Designing a nanobody against a ketosteroid isomerase-related protein

The target is a ketosteroid isomerase-related protein from Betaproteobacteria, possibly a single domain of it. The site spans a helix near its N-terminus and a neighbouring strand.

Target sequence: MSLHADQSTDVITRFNLAFQQYTPDALPALLAEHCVLENTSAGPNGLRHVGRAACLAVWQAIAADRGGRFELEEVIALGDTTLIYWCYHRISPASSTRGVNIMRVQDGLIVDARGYVKAG

Starting nanobody: EVQLVESGGGLVQPGGSLRLSCAASGRTSSILLMAWFRQAPGQEREFVAGILWSDGEKLYADSVRGRFTNSRDNSKNTLYLQMNSLRAEDTAVYYCAALVLRRPSDSDALVARYYWGQGTLVTVSS

Predicted structure:
């Protein structure tokens, strides 16, 4: 029995690669205009970023940051929802953070993302 | 369920060339991506080059762009890395990786994860 990448799996694979190879310019084509991100970081108005530009500001900064290294652990896909299990390693001081992003893809574009990290 | 076998590593002088191969076997019909990573002594494993299996798009780390060329043979599920203009900083163990999509035990969910080869050593030295 063969499995084939669908549109959602392809988008998420490309999304993860932008962080693995430090190519922030690959991200804009993957996001819907009204994308919403609830990131793992605290902020003055909560952790919610509304709109493609706001989401890109967060994600492109991470993808460009060679002080960190993104490690993909596992992707779990069910319907239009994809879970990205990851570990993010910082070089100085050395540390690792494990987390999961819950991604929703519609019409080949990321429309929603929520990130969570393991407490530690 | 997926086995990756790398070959082609060795000792080469600066400016020289090597060609790495990686053959994937087992449950290979659902490969999403094959890629090369490398790990130098005392450093973290880093992405080098990859090919998306759906459309053949080629991806390169900035440090190797223009010097390394990856390619694939779909009929054999084989990934190649042609390394030209080699430098001392290219010295590393090179790992082949495949991102493979699976359906565990009749689950409604699909799972993708990397499978890794054992690595092949590339040494660039005078």
């Amino acid at each position: 029995m063969s499995l084939h990448a669908d549109q959602s799996t392809d988008v998420i694979t490309r999304f993860n690669l932008a962080f693995q190879q430090y190519t922030p310019d690959a991200l804009p084509a993957l996001l819907a205009e009204h994308c919403v991100l609830e990131n793992t970081s605290a902020g003055p108005n909560g952790l919610r970023h509304v709109g493609r530009a706001a989401c890109l500001a967060v994600w492109q900064a991470i993808a460009a940051d060679r002080g960190g290294r993104f490690e993909l652990e596992e992707v779990i896909a069910l319907g239009d929802t994809t879970l990205i299990y990851w570990c993010y390693h910082r070089i100085s001081p050395a540390s690792s953070t494990r987390g999961v992003n819950i991604m929703r893809v519609q019409d080949g574009l990321i429309v929603d993302a929520r990130g969570y990290v393991k407490a530690g | 369920e997926v086995q990756l076998v790398e070959s082609g590593g060795g000792l080469v002088q600066p400016g020289g060339s090597l060609r790495l191969s990686c053959a994937a076997s087992g449950r290979t019909s659902s490969i999403l991506l094959m890629a090369w990573f490398r790990q130098a002594p005392g450093q973290e494993r880093e992405f080098v080059a990859g090919i998306l299996w759906s459309d053949g798009e080629k991806l390169y780390a900035d440090s190797v762009r223009g010097r390394f060329t990856n390619s694939r043979d779909n009929s054999k599920n084989t990934l190649y890395l042609q390394m030209n203009s080699l430098r001392a900083e290219d010295t590393a163990v090179y790992y082949c990786a495949a991102l493979v999509l699976r359906r565990p035990s009749d689950s409604d969910a699909l799972v993708a994860r990397y499978y890794w080869g054992q690595g092949t050593l590339v040494t660039v030295s005078s």

Residues are numbered sequentially along each chain, not by an antibody scheme. All structures and outcomes here are computed, not measured. At the start, the nanobody's CDR2 faces the target helix around Arg14 and Leu17, while CDR3 runs along the strand from Leu72 to Ala77. Each round edits the nanobody, starting from the best design so far, and is compared with that design.

1. Leu33 in CDR1 rests on target Leu17. In CDR3, Arg103 grazes target Leu3 and Val111 lies against target Glu74. True or false: Leu33Tyr, Arg103Phe and Val111His together would boost affinity? Prediction: False; affinity drops sharply. The variant cannot be placed reliably on the target, so the edits are dropped. Rings at 33 and 111 may crowd existing contacts, but no single edit can be blamed.

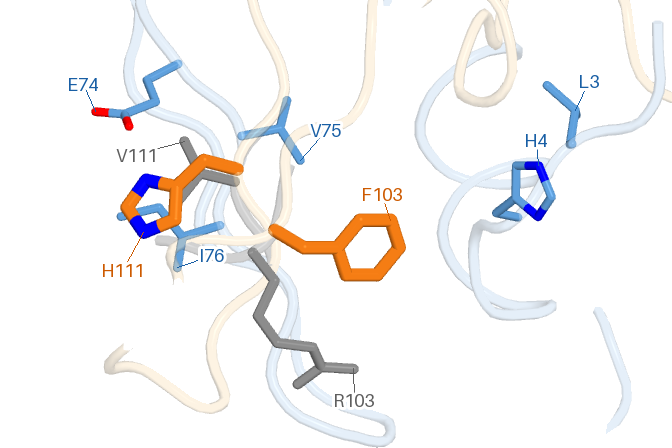
Val111His and Arg103Phe near target Leu3, Glu74 and Val75, with old side chains gray, new ones orange and target residues blue. Dashes in these pictures mark polar contacts in a single prediction; a bond that most other predictions lack is treated as absent in the text.

2. Ser30 in CDR1 hydrogen-bonds to the backbone of target Leu3, while Asp55 and Glu57 in CDR2 form salt bridges with target Arg14. Imagine a version differing only by Ser30Arg, Asp55Pro and Glu57Asp. How would its affinity compare? Prediction: Much lower. No dependable binding arrangement emerges, and the starting design stays. Proline removes one acid and aspartate shortens the other, which could loosen the hold on Arg14.

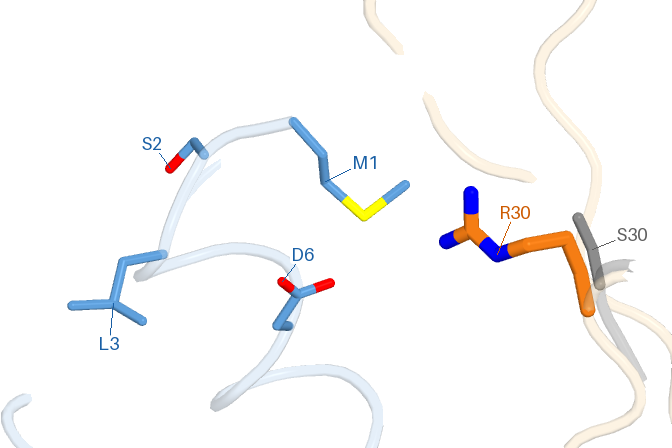
Ser30Arg beside target Met1, Ser2, Leu3 and Asp6.

3. Ser29 in CDR1 brushes the target's N-terminus, Asp55 pairs with target Arg14, and Leu101 in CDR3 leans on target Leu3. Do Ser29Thr, Asp55Asn and Leu101Ile do anything to binding? Prediction: Yes, they weaken it, and are set aside. Thr29 has no lasting contact, Asn55 only skims Arg14, and Ile101 meets target Thr9 instead. Elsewhere, nanobody Leu32 leaves target Ala5, and nanobody Asp62 loses its salt bridge to target Arg66. The lost charge pairs are plausible causes.

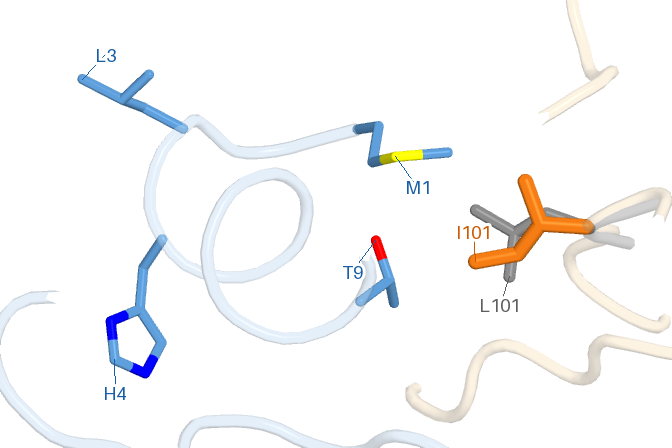
Leu101Ile among target Met1, Leu3, His4 and Thr9.

4. Glu57 pairs with target Arg14, Leu101 contacts target Leu3, and Arg113 in CDR3 lightly touches target Glu73 and Glu74. What would Glu57Asp, Leu101Ile and Arg113Thr do to complex formation? Prediction: It is strongly disfavoured. The complex becomes uncertain, and the edits are discarded. A shorter acid may struggle to reach Arg14, and threonine removes a positive charge beside an acidic patch.

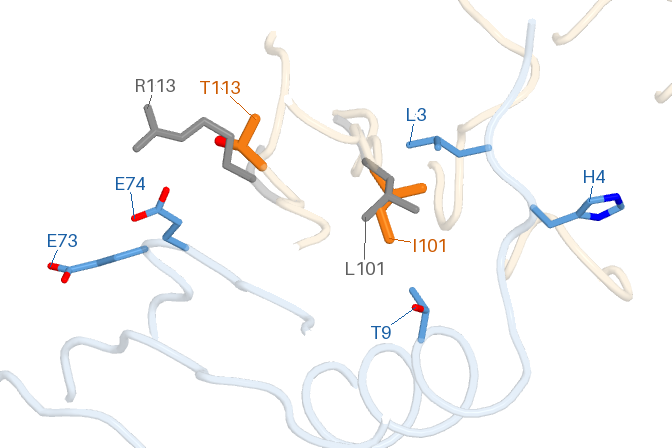
Leu101Ile and Arg113Thr with target Leu3, Thr9, Glu73 and Glu74.

5. Ser29 and Arg113 make only glancing contacts, while Leu32 in CDR1 sits against target Ala5. Are Ser29Asn, Leu32Gln and Arg113His a help, a hindrance, or neither? Prediction: A major hindrance. The model finds no convincing fit, so none is kept. Glutamine makes a nonpolar contact polar, and the charge at 113 is again largely lost; either could matter.

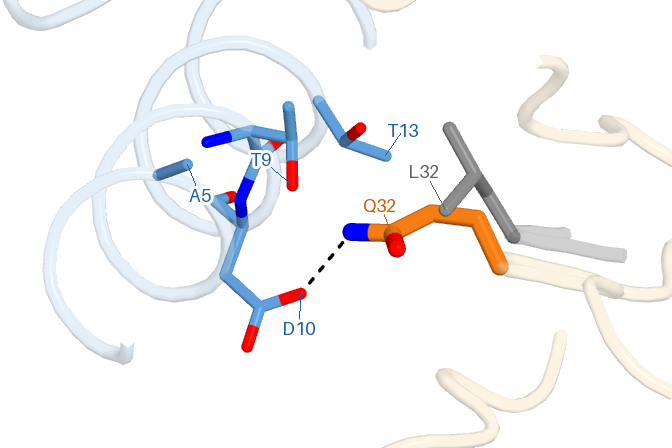
Leu32Gln near target Ala5, Thr9, Asp10 and Thr13.

6. Ser29 brushes the target's N-terminus, and Leu99 in CDR3 grazes target Thr13 and Leu72. Leu110, also in CDR3, touches target Leu3 and makes a backbone hydrogen bond with target Ala77. True or false: Ser29Asp, Leu99Ile and Leu110Ser would raise affinity? Prediction: False; it falls steeply. The starting design stays. With no trustworthy placement of the variant, contacts cannot reveal which edit is responsible.

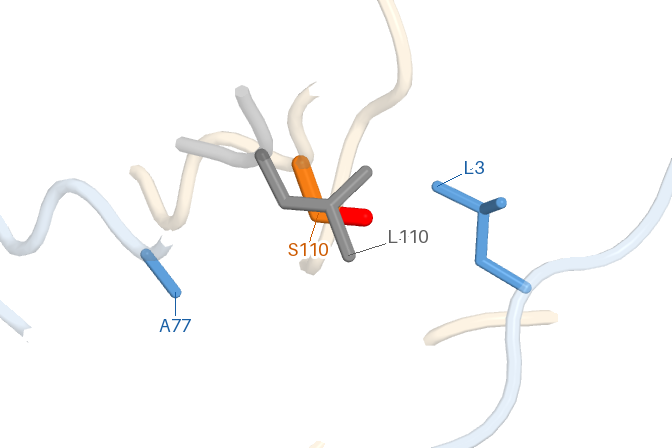
Leu110Ser, laid onto the earlier design's pose, beside target Leu3 and Ala77.

7. Asp108 in CDR3 lies at the fringe of target Ala77 and Leu78. How would affinity compare with Asp108Leu as the only edit? Prediction: Roughly unchanged, and the edit is not adopted. Leucine makes the same faint contacts, suggesting that this position is too peripheral for a hydrophobic side chain to pay off.

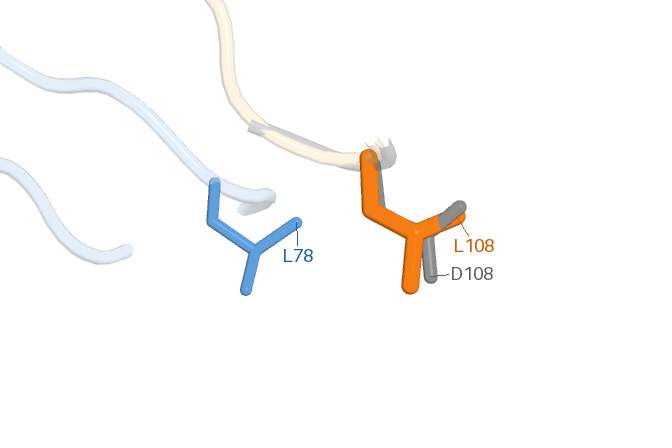
Asp108Leu next to target Leu78.

8. Leu110 contacts target Leu3 and bonds through its backbone to target Ala77. Does Leu110Ala do anything to binding? Prediction: Not really; it is neutral, and leucine stays. Alanine gives up the Leu3 contact but keeps the backbone bond. Leucine's side chain therefore seems to add little, which also makes its removal alone an unlikely explanation for round 6.

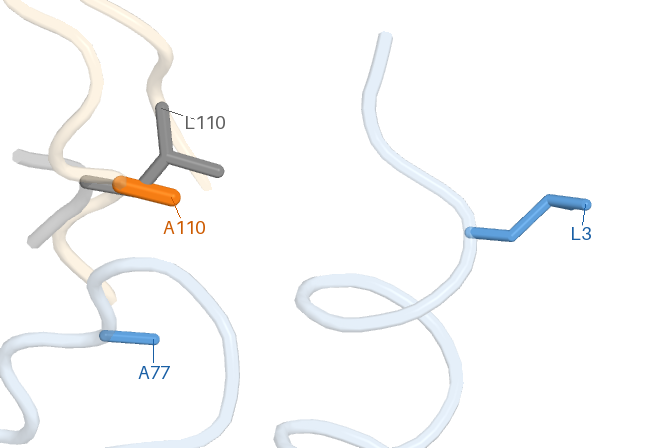
Leu110Ala with target Leu3 and Ala77.

9. Leu110 still lies against target Leu3, its backbone paired with target Ala77. What would Leu110Arg do to complex formation? Prediction: It is favoured, and this becomes the best design so far. Arginine keeps the backbone bond, lies against Ala77 and forms a salt bridge with target Asp6. Its long, charged side chain probably reaches polar partners that neither leucine nor alanine can use.

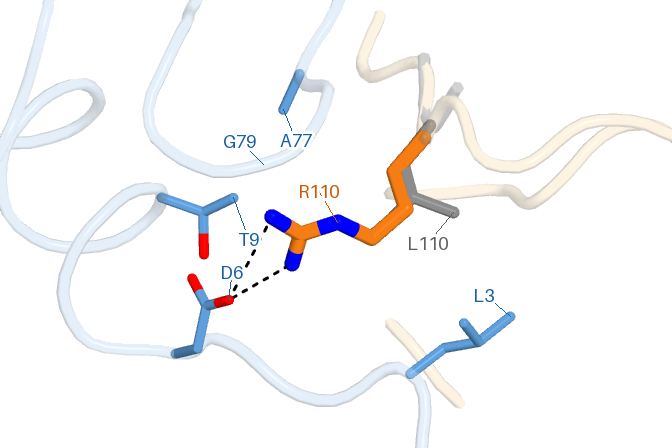
Leu110Arg among target Leu3, Asp6, Thr9, Ala77 and Gly79.

10. In CDR3, Leu99 skims target Thr13 and Leu72, Ala109 skims target Ile76 through Leu78, and Ala112 makes a backbone hydrogen bond with target Val75. What is the verdict on Leu99Phe, Ala109Leu and Ala112Met? Prediction: A help, and all are carried forward. Phe99 settles on Leu72 and Val75, Leu109 covers Ile76, and Met112 adds side-chain contact with Val75 while keeping the backbone bond. Nanobody Arg110 gains hydrogen bonds to target Thr9 and the Gly79 backbone. Nanobody Leu32 shifts from target Ala5 to Thr9, and Ser30 lets go of target Leu3. Fuller coverage of the hydrophobic strand likely explains the gain, though the credit cannot be divided.

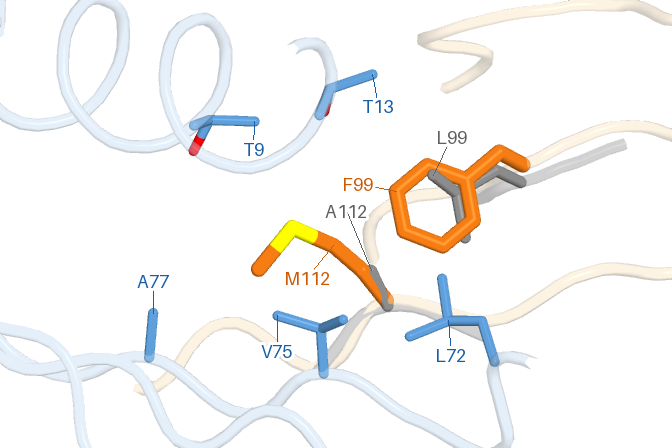
Ala112Met and Leu99Phe near target Thr13, Leu72, Val75 and Ala77.

11. Leu52 in CDR2 nestles against target Arg14 and Leu17. True or false: Leu52Glu would boost affinity? Prediction: False; it goes down, so leucine stays. Glutamate forms a salt bridge with Arg14 but sits close to the like charge of target Asp10 and gives up leucine's packing. Those costs apparently outweigh another acid for an arginine that nanobody Asp55 and Glu57 already serve.

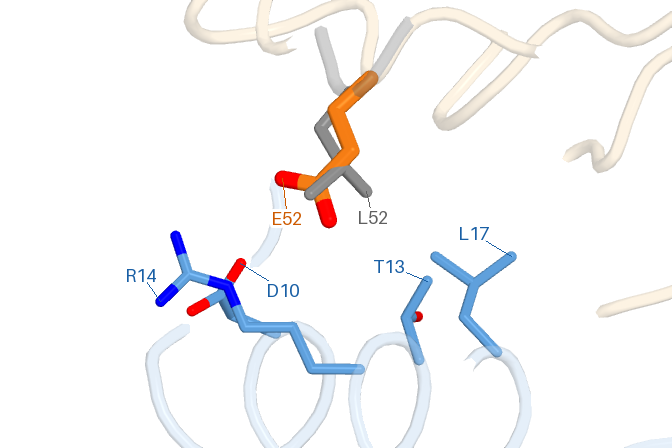
Leu52Glu beside target Asp10, Thr13, Arg14 and Leu17.

12. Glu57 pairs with target Arg14, Leu109 covers target Ile76, and Arg110 hydrogen-bonds to target Thr9 and the backbones of Ala5, Ala77 and Gly79. How would a version with Glu57Arg, Leu109Ala and Arg110Leu compare? Prediction: Far lower affinity. Its position on the target is unresolved, and it is dropped. Arg57 could repel Arg14, while the other edits undo parts of the changes kept in rounds 9 and 10.

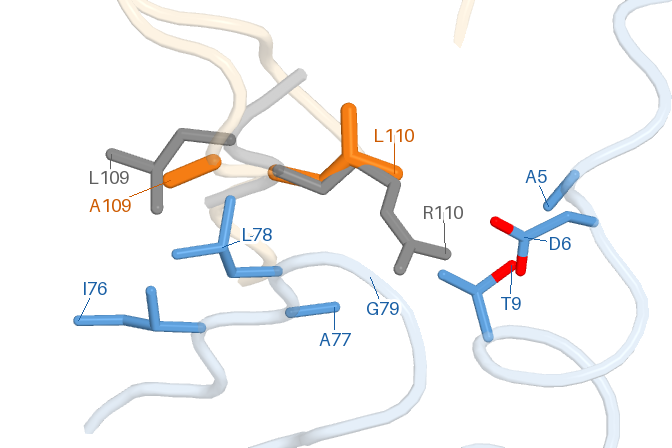
Arg110Leu and Leu109Ala with target Ala5, Thr9, Ile76, Ala77 and Gly79.

13. In CDR2, Ser54 now grazes target Asp10, and Leu59 rests on target Leu17 and Gln21. Leu101 currently touches target Met1. Do Ser54Asp, Leu59Asp and Leu101Phe affect binding? Prediction: Yes, they weaken it greatly, and are not kept. Asp54 just reaches target His4, Asp59 keeps Gln21 but loses Leu17, and Phe101 finds no regular partner. Nanobody Arg110 regains its salt bridge to target Asp6 and Met112 reaches target Thr9, without rescuing the design. Uncovering Leu17 and adding acid near Asp10 may both contribute.

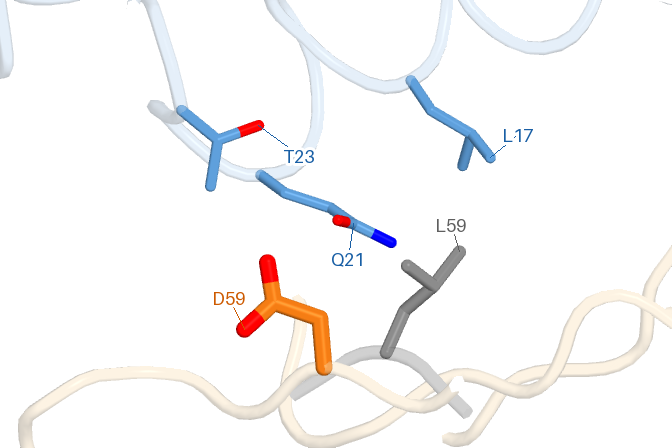
Leu59Asp near target Leu17, Gln21 and Thr23.

14. In CDR1, Leu33 rests on target Leu17, while Ser30 and Met34 have no consistent contact with the target. What would Ser30Asn, Leu33Val and Met34Trp do to complex formation? Prediction: It is favoured, and the variant becomes the best design so far. Val33 still meets Leu17, and neither Asn30 nor Trp34 steadily touches the target. The contacts do not explain the gain; a change in loop shape or support is one possibility.

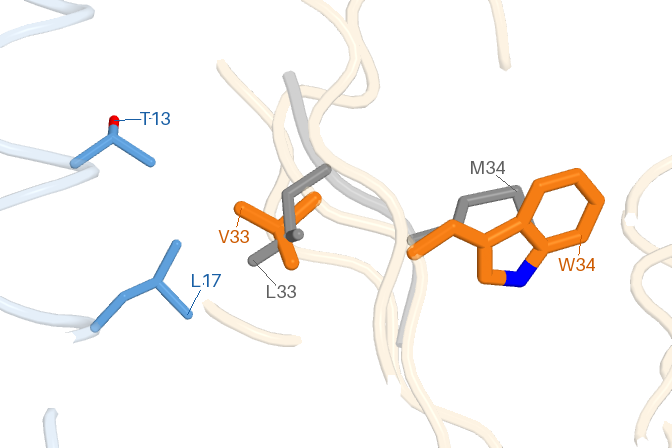
Leu33Val and Met34Trp with target Thr13 and Leu17.

15. Leu52 contacts target Arg14 and Leu17, and Phe99 covers target Leu72 and Val75. Tyr114 in CDR3 lies against target Leu72 and Gln20, hydrogen-bonding to the latter. Would Leu52Thr, Phe99Leu and Tyr114Arg help, hinder, or do neither? Prediction: They hinder severely. No credible complex results, and the edits are discarded. Removing both aromatic rings from Leu72 while shrinking residue 52 may strip away too much nonpolar contact.

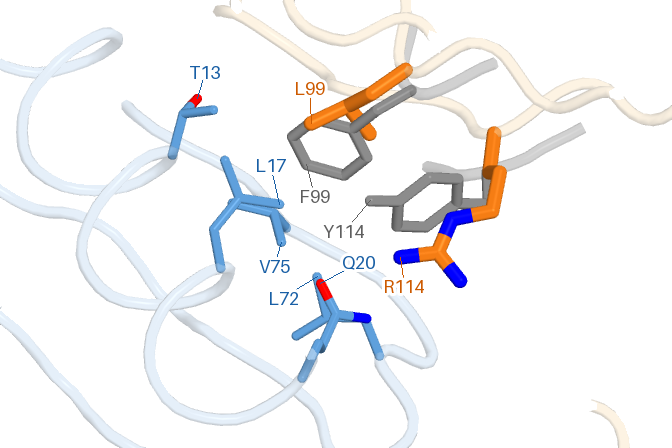
Tyr114Arg and Phe99Leu around target Leu17, Gln20, Leu72 and Val75.

16. Leu52 sits against target Arg14 and Leu17, neighbouring Trp53 brushes target Met1, and Leu101 now only grazes target Thr9. True or false: Leu52Ile, Trp53Met and Leu101Val would boost affinity? Prediction: False; it stays about level, and the edits are not adopted. Ile52 preserves leucine's contacts, while Met53 and Val101 make no persistent ones. A similar hydrophobic residue seems acceptable at 52, and the other contacts were already marginal.

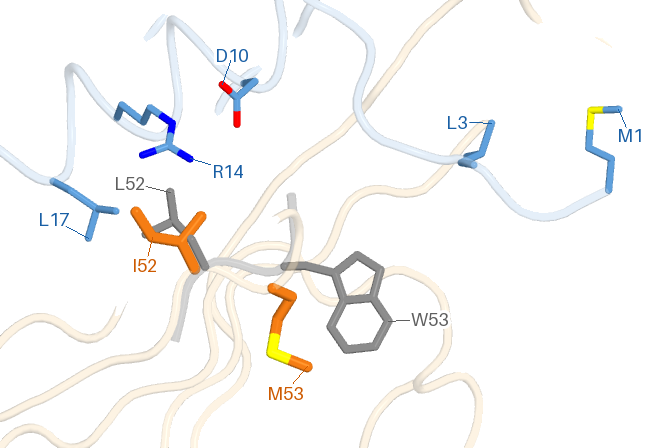
Leu52Ile and Trp53Met near target Met1, Asp10, Arg14 and Leu17.

The best design overall comes from round 14 and carries Ser30Asn, Leu33Val, Met34Trp, Leu99Phe, Ala109Leu, Leu110Arg and Ala112Met. It is predicted to bind far better than the starting nanobody, with a confidently modelled interface.

Final sequence: EVQLVESGGGLVQPGGSLRLSCAASGRTSNILVWAWFRQAPGQEREFVAGILWSDGEKLYADSVRGRFTNSRDNSKNTLYLQMNSLRAEDTAVYYCAAFVLRRPSDSDLRVMRYYWGQGTLVTVSS

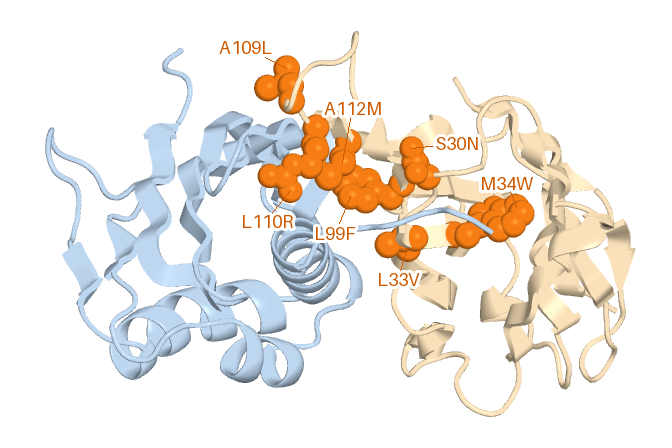
The whole final complex, with the target pale blue, the nanobody pale orange and side chains that differ from the start as orange spheres.

What does this target want from a binder? Along its strand, the predictions favour backbone hydrogen bonds from nanobody positions 110 and 112 to target Ala77 and Val75. Substantial hydrophobic side chains surround these bonds: Phe99, Leu109, Met112 and Tyr114 cover target Leu72, Val75 and Ile76. At 110 they favour arginine, the only gain traced to a single edit, which in the final model reaches target Thr9 and the Gly79 backbone.

On the helix, they favour aliphatic residues at nanobody positions 33, 52 and 59 around target Leu17, with Asp55 and Glu57 pairing with target Arg14 and Ser54 hydrogen-bonding to target Asp10 and Arg14. The framework also takes part, with Glu44 at target Arg69 and Phe47 at target Gln21.

The predictions argue most directly against glutamate at 52. They also caution against altering the acids at 55 and 57, putting an acid at 59 or removing the rings at 99 and 114, although those edits are only tested in combination. Leucine at the peripheral position 108 brings no predicted gain.